# Mutating a nanobody against L-rhamnose mutarotase

The target is a bacterial L-rhamnose mutarotase, an enzyme that interconverts the alpha and beta forms of L-rhamnose. The nanobody's site on it combines a helical face with neighbouring loops and part of a strand.

Target sequence: MARFGFKMQLRSEDVIEEYERLHRAVDADVLEAHTRSGISNYSIFRSGLDLFARLEADDPHASIAKLKSEPVMEGWFAKTNPLMAVDENNTPKMTEIPEIFYMA

Starting nanobody: QVQLQESGGGLVQAGGSLRLSCTTSGFTFDDLIVSWFRQAPGEEREFVGRIDAADGDTHYADSVKGRFTISRDNAKNTFYLQMNSLKTEDTAVYYCAASDRSNFNLYWGQGTQVTVSS

Modelled complex:
Amino acid sequence: MARFGFKMQLRSEDVIEEYERLHRAVDADVLEAHTRSGISNYSIFRSGLDLFARLEADDPHASIAKLKSEPVMEGWFAKTNPLMAVDENNTPKMTEIPEIFYMA
Amino acid sequence: QVQLQESGGGLVQAGGSLRLSCTTSGFTFDDLIVSWFRQAPGEEREFVGRIDAADGDTHYADSVKGRFTISRDNAKNTFYLQMNSLKTEDTAVYYCAASDRSNFNLYWGQGTQVTVSS
Repeated sequence: MARFGFKMQLRSEDVIEEYERLHRAVDADVLEAHTRSGISNYSIFRSGLDLFARLEADDPHASIAKLKSEPVMEGWFAKTNPLMAVDENNTPKMTEIPEIFYMA
Repeated sequence: QVQLQESGGGLVQAGGSLRLSCTTSGFTFDDLIVSWFRQAPGEEREFVGRIDAADGDTHYADSVKGRFTISRDNAKNTFYLQMNSLKTEDTAVYYCAASDRSNFNLYWGQGTQVTVSS
């Protein structure tokens, strides 16, 4: 299992409450898609508009690609993507960040 | 204008080999993560493997380990899937998909058919 960290950003303060509301009650089929893709120990932390996430998988890039290929995820992204800061292609920004320390 | 195009599919006998190509444009090449997927009729899309363009690091599904190899050609913005020791179970439409470290959204090619006959 490899640990994988990444950051995202919310579009504005207006969407913080909705983003957090959605994550308090994630649909079971969305959670199952994450597990099916090999993702575990997934956490998202927020500071202002910044989101910091970590997950575990045997191959995080493969798992993320697999997750994003799942049809069930389309409904979830339709709810969350409008809340995110986007690049010039109107695509949510998600940037890998390195792990600098780990203690088991 | 991000684009991916697969090529090299066709008919091959079991035990044979085939090389697929995925040509990419509209990306910063060294940031790419390129994945191969396949989908057999009536089945869900299955992960095959991926390569990190920056360092050439690869990962493969268990069903293809030791038989398939993913590689890159920096000069041509092209990624390859070399398929050896093909089995009839490898029959599928093969897709390349790409993302980069700054944006994990996948962009998909149109697919190329591989048919492995016994």

Residues are numbered sequentially along each chain, with no antibody scheme. All structures and binding effects here are model predictions, not experimental results. Each mutant is compared with the parent sequence, the best design up to that point.

## 1. N103->Y

Q: What happens when tyrosine replaces N103 in the binder's CDR3?

A: The result is a large predicted loss. N103 hydrogen-bonds to target D87 and pairs its backbone with that of target M94. The mutant cannot be placed reliably on the target, perhaps because the ring is too bulky for that arrangement.

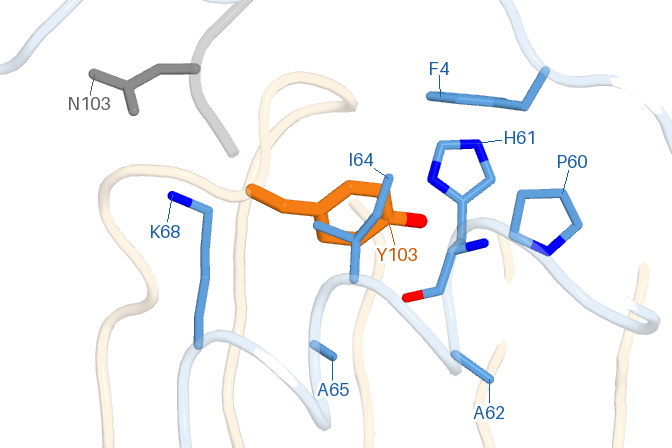
N103->Y overlaid on the parent pose near target H61, I64 and K68, with the old side chain gray, the new one orange and target residues blue. Throughout, dashed lines are the polar contacts of just the one model drawn; only those that persist from model to model count as bonds in the text.

## 2. R50->Q

Q: How does glutamine compare with arginine at position 50 in CDR2?

A: Predicted affinity falls sharply. R50 forms a salt bridge with target D59, which neutral glutamine cannot reproduce. The lost charge is a likely cause, though the mutant's binding geometry is uncertain.

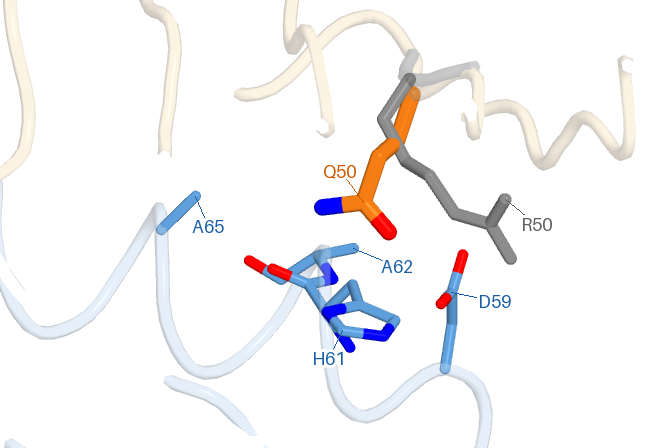
R50->Q overlaid on the parent pose, with target D59, H61, A62 and A65.

## 3. R50->N

Q: What does asparagine do at the same position?

A: This mutant is far inferior by the score. No dependable complex emerges, but asparagine has neither the charge nor the reach that arginine offers target D59.

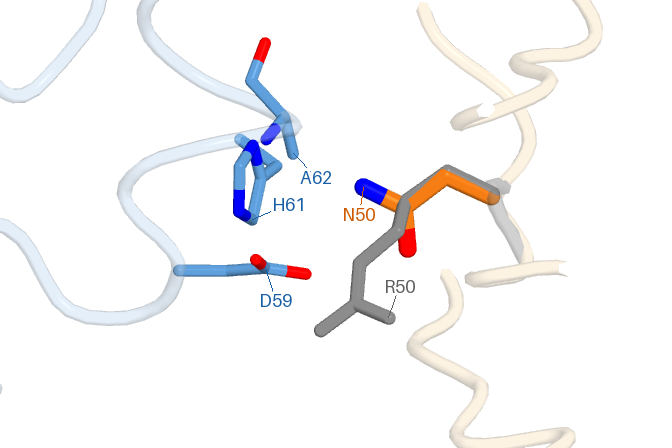
R50->N overlaid on the parent pose beside target D59, H61 and A62.

## 4. L106->Y

Q: How does the binder respond to tyrosine in place of CDR3 leucine 106?

A: The mutation is predicted to impair binding. L106 rests against A65 and K68 on the target helix. A larger ring may fit that surface poorly, although the new pose is too uncertain to tell.

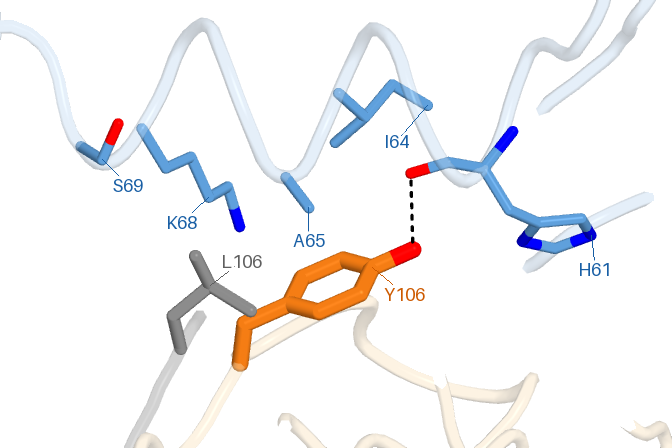
L106->Y with target I64, A65, K68 and S69.

## 5. N103->R

Q: What follows from placing a positively charged arginine at binder position 103?

A: A large predicted loss follows, with no well-defined pose. Arginine could in principle pair with target D87, the hydrogen-bond partner of N103, so size or geometry may matter more here than opposite charge.

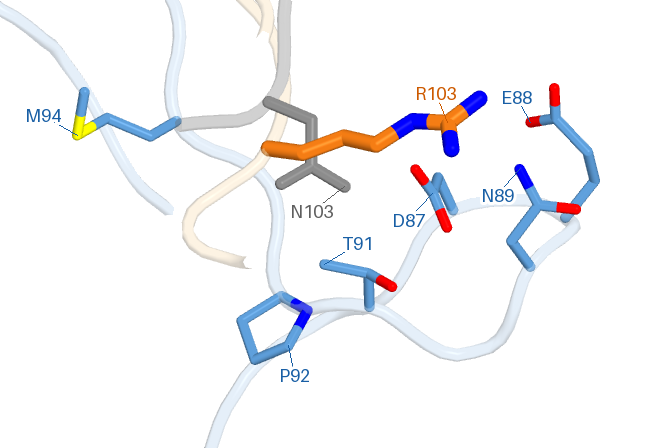
N103->R near target D87, N89, T91 and M94.

## 6. S35->D

Q: What is the effect of exchanging CDR1 serine 35 for aspartate?

A: Predicted affinity falls steeply. S35 only grazes target A65, and the mutant has no trustworthy pose, so the contacts explain little. One possibility is the cost of partly burying a charge.

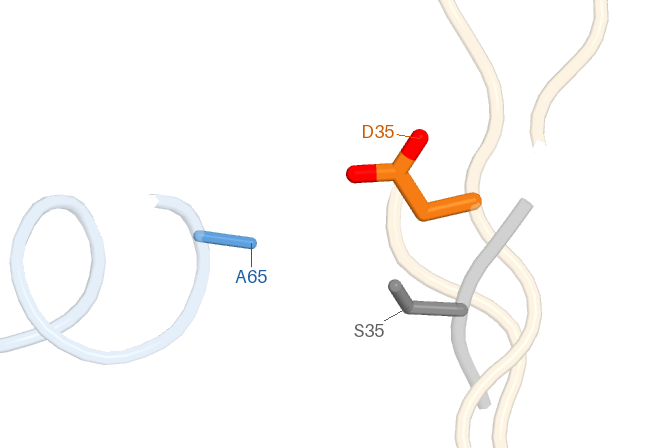
S35->D beside target A65.

## 7. N105->T

Q: How does threonine fare at CDR3 position 105?

A: By the score, it is far inferior. N105 hydrogen-bonds to target K68 and lies against target T91. Threonine is also polar, but its short, branched side chain may not reach both; the modelled complex is too uncertain to confirm this.

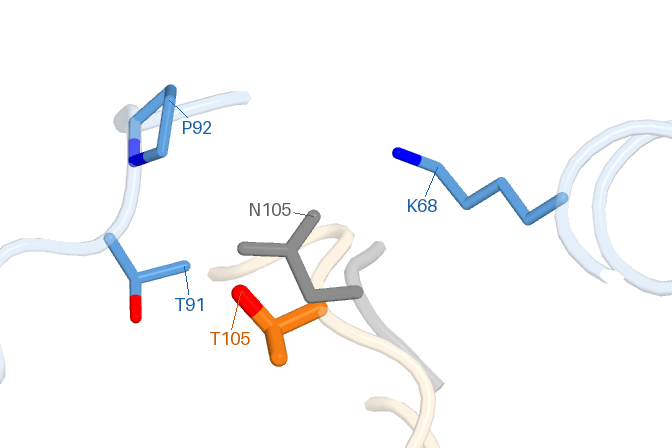
N105->T overlaid on the parent pose, with target K68, T91 and P92.

## 8. N105->P

Q: What if binder position 105 becomes proline instead?

A: This is predicted to impair binding severely, and the pose is unresolved. Proline has no polar side chain to offer target K68, and it constrains the backbone. Together with the threonine mutant, this suggests that asparagine's particular shape and amide group matter.

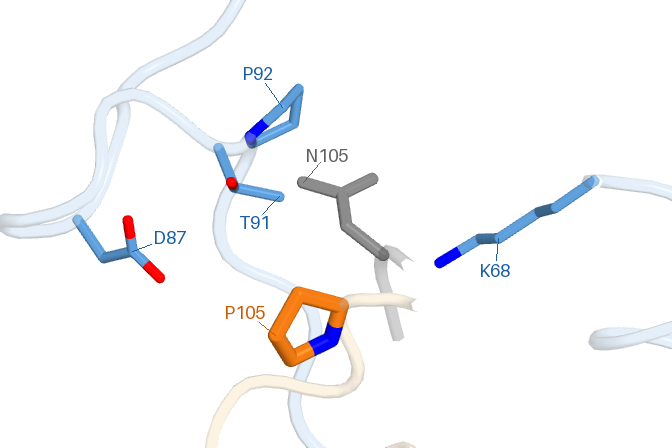
N105->P with target K68, D87, T91 and P92.

## 9. L106->N

Q: How does polar asparagine compare with leucine at binder position 106?

A: Predicted affinity falls. Asparagine is roughly leucine's shape but offers less nonpolar surface to target A65 and the hydrocarbon stem of target K68. Without a reliable pose, poorer packing remains an inference.

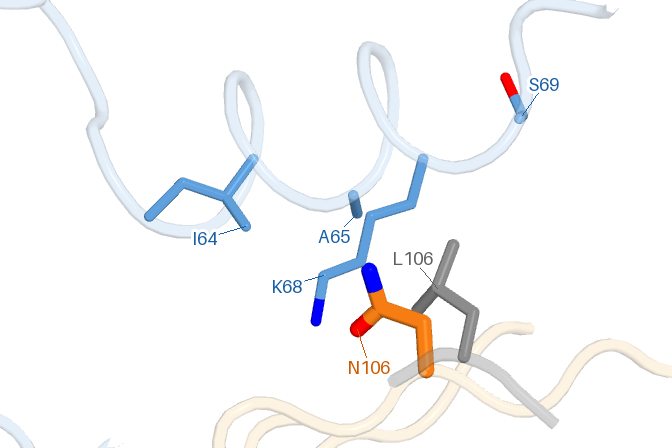
L106->N near target I64, A65, K68 and S69.

## 10. R50->H

Q: What does histidine do at CDR2 position 50?

A: It brings a large predicted loss and leaves the binder's placement uncertain. Shorter than arginine and mostly uncharged at neutral pH, histidine probably cannot maintain the salt bridge to target D59.

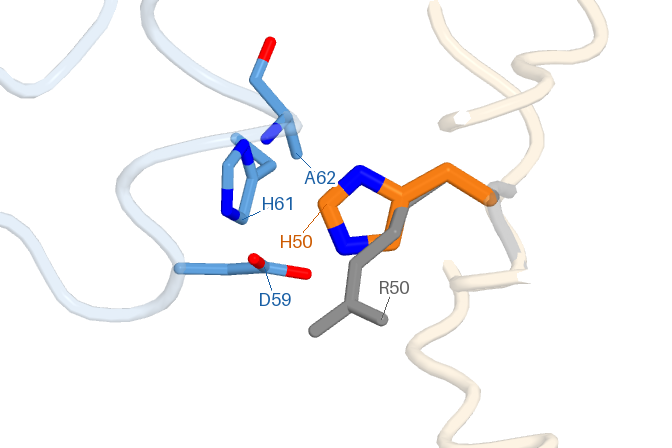
R50->H overlaid on the parent pose near target D59, H61 and A62.

## 11. L106->Q

Q: Where does a mutant with glutamine at position 106 rank?

A: It is inferior by the score, so the starting design remains the parent sequence. No clear pose emerges. As with asparagine, an amide seems a poor substitute for leucine's nonpolar contact with target A65 and K68.

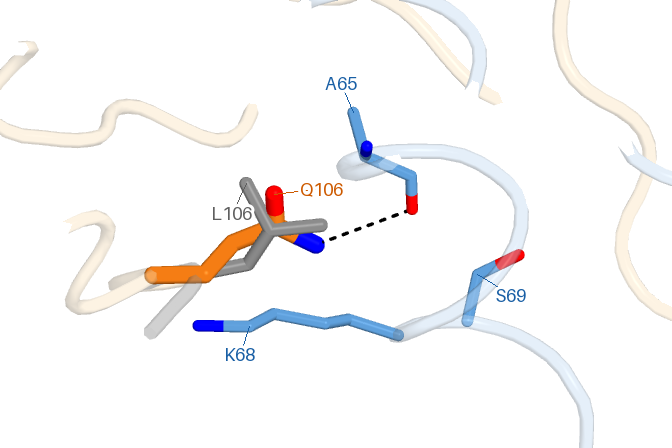
L106->Q beside target A65, K68 and S69.

## 12. F104->L

Q: What happens when leucine replaces phenylalanine at CDR3 position 104?

A: The result is a large predicted gain, and the mutant becomes the parent sequence. F104 sits among target F4, F6, I64, K68, M94 and E96. L104 keeps the contacts with F4, M94 and E96 and adds a hydrogen bond between its own backbone and that of M94. Binder F47 also comes against target K66.

Leucine is still hydrophobic but smaller and more flexible, which may let the loop settle into better backbone pairing. Touching more target residues does not necessarily mean a better fit.

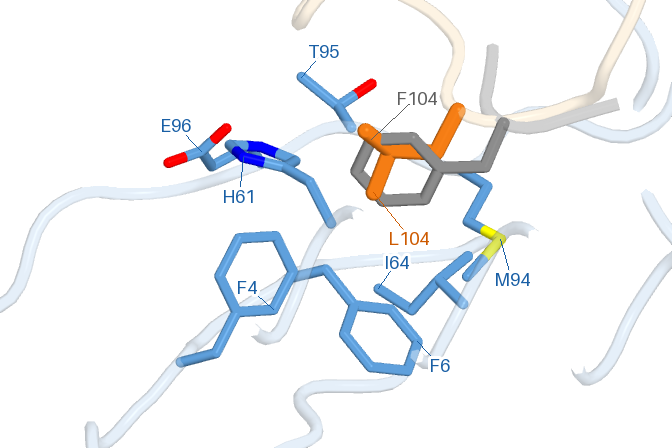
F104->L among target F4, F6, I64, M94 and E96.

## 13. L106->P

Q: With L104 in place, how does proline fare at binder position 106?

A: Predicted affinity rises, and the mutation is carried forward. In this parent, L106 touches only target A65, whereas P106 touches both A65 and K68. In the framework, E44 gains salt bridges to target R36 and K66, F37 trades target S69 for A62, and F47 loses its contact with K66.

Proline's compact nonpolar ring may suit the helix surface while stiffening CDR3. The framework contacts shift at the same time, so the benefit need not be purely local.

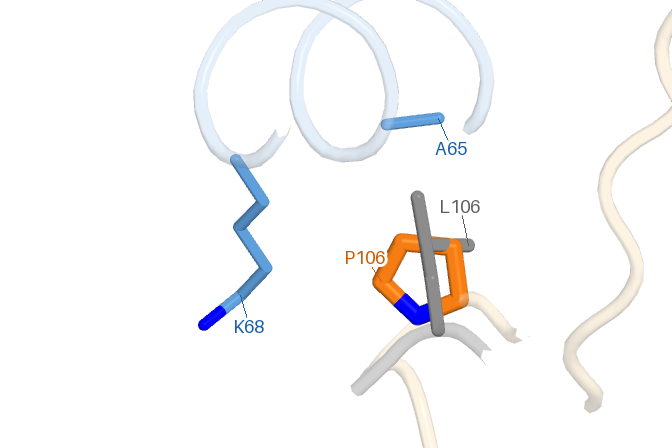
L106->P with target A65 and K68.

## 14. R101->Y

Q: What is the effect of tyrosine in place of CDR3 arginine 101?

A: The mutation is predicted to impair binding. Y101 preserves the backbone hydrogen bond and packing with target E96 but gives up the salt bridge, which probably accounts for some of the loss. Elsewhere, binder N103 gains a hydrogen bond to the backbone of target P92, while binder R50 and L104 lose packing against target D59 and T95, respectively.

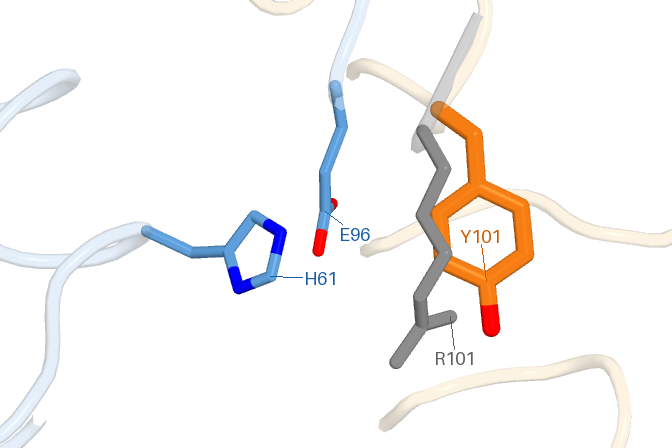
R101->Y near target H61 and E96.

## 15. D100->T

Q: How does threonine compare with aspartate at CDR3 position 100?

A: The mutant is superior by the score, and T100 joins the parent sequence. Neither residue makes a lasting contact with the target, so the contacts do not explain this. Removing a negative charge might help near the acidic parts of the site, or threonine might favor a useful loop shape.

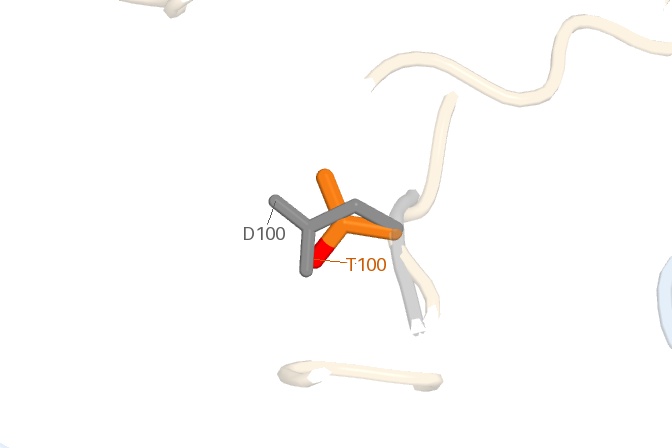
D100->T, with no target residue near enough to be drawn.

## 16. S102->G

Q: What happens when CDR3 serine 102 is trimmed to glycine?

A: Predicted affinity is essentially unchanged, and the parent keeps S102. Both residues hydrogen-bond to target T95 through their backbone, suggesting that the serine side chain contributes little.

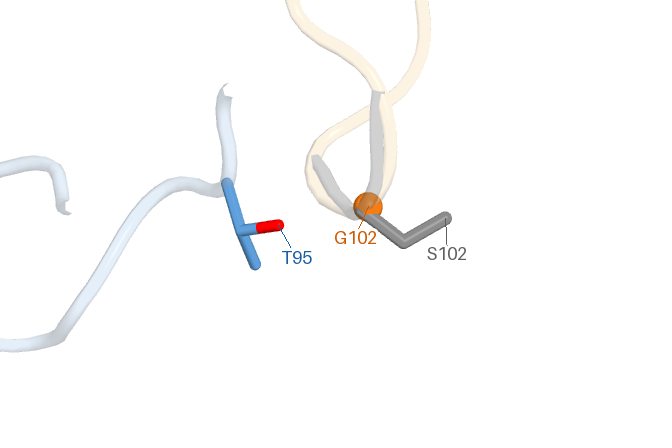
S102->G beside target T95.

## 17. R50->H

Q: How does histidine at position 50 fare in a parent carrying T100, L104 and P106?

A: It gives a predicted loss, milder than in the starting design, and R50 stays. H50 touches and hydrogen-bonds to target D59, but the salt bridge is gone. Binder F47 gains contact with target D59, while binder H59 and N105 lose packing against target D59 and T91, respectively. A hydrogen bond appears to be an incomplete substitute for the charge pair.

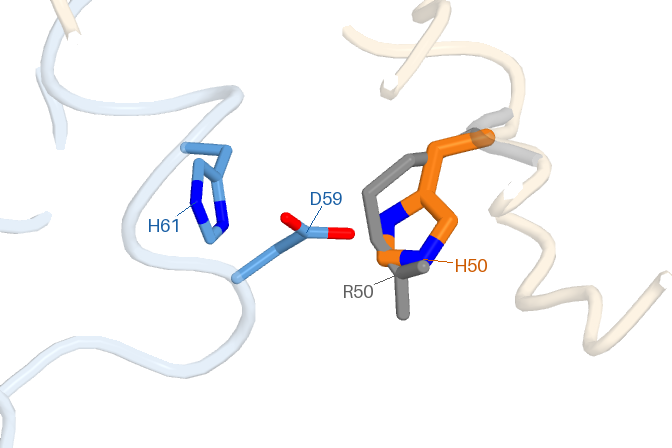
R50->H with target D59 and H61.

## What this target wants from a binder

The best design carries D100->T + F104->L + L106->P and is far superior to the start by the score.

Final nanobody: QVQLQESGGGLVQAGGSLRLSCTTSGFTFDDLIVSWFRQAPGEEREFVGRIDAADGDTHYADSVKGRFTISRDNAKNTFYLQMNSLKTEDTAVYYCAASTRSNLNPYWGQGTQVTVSS

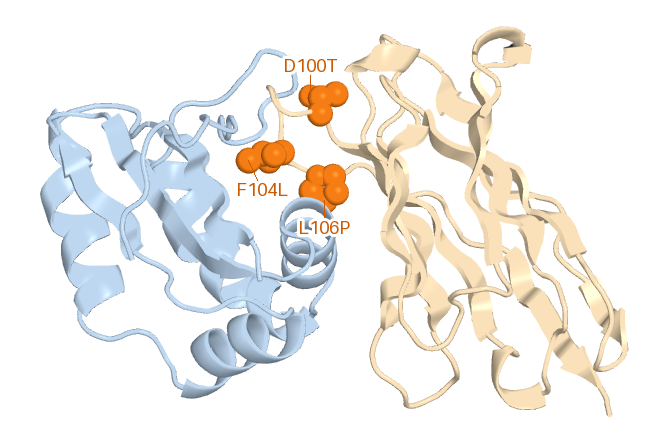
The final complex, with the target pale blue, the binder pale orange and the side chains changed from the start shown as orange spheres.

The predictions favor modestly sized nonpolar side chains in CDR3: leucine at 104, against target F4, F6 and M94 through E96 in the final complex, and proline at 106, against target A65 and K68. They favor arginines at 50 and 101 to pair with target D59 and E96, and asparagine at 105 to hydrogen-bond to target K68. Threonine is preferred to aspartate at 100, while 102 accepts serine or glycine. Framework residues F37, E44, R45, F47 and W108 cover the helical face, though no mutant tests them.

The predictions argue against removing either arginine's charge, putting aspartate at 35, using threonine or proline at 105, or placing tyrosine or an amide at 106. They also disfavor bulky replacements for N103, although these are tested only in the starting design, and N103 makes no steady target contact in the final one.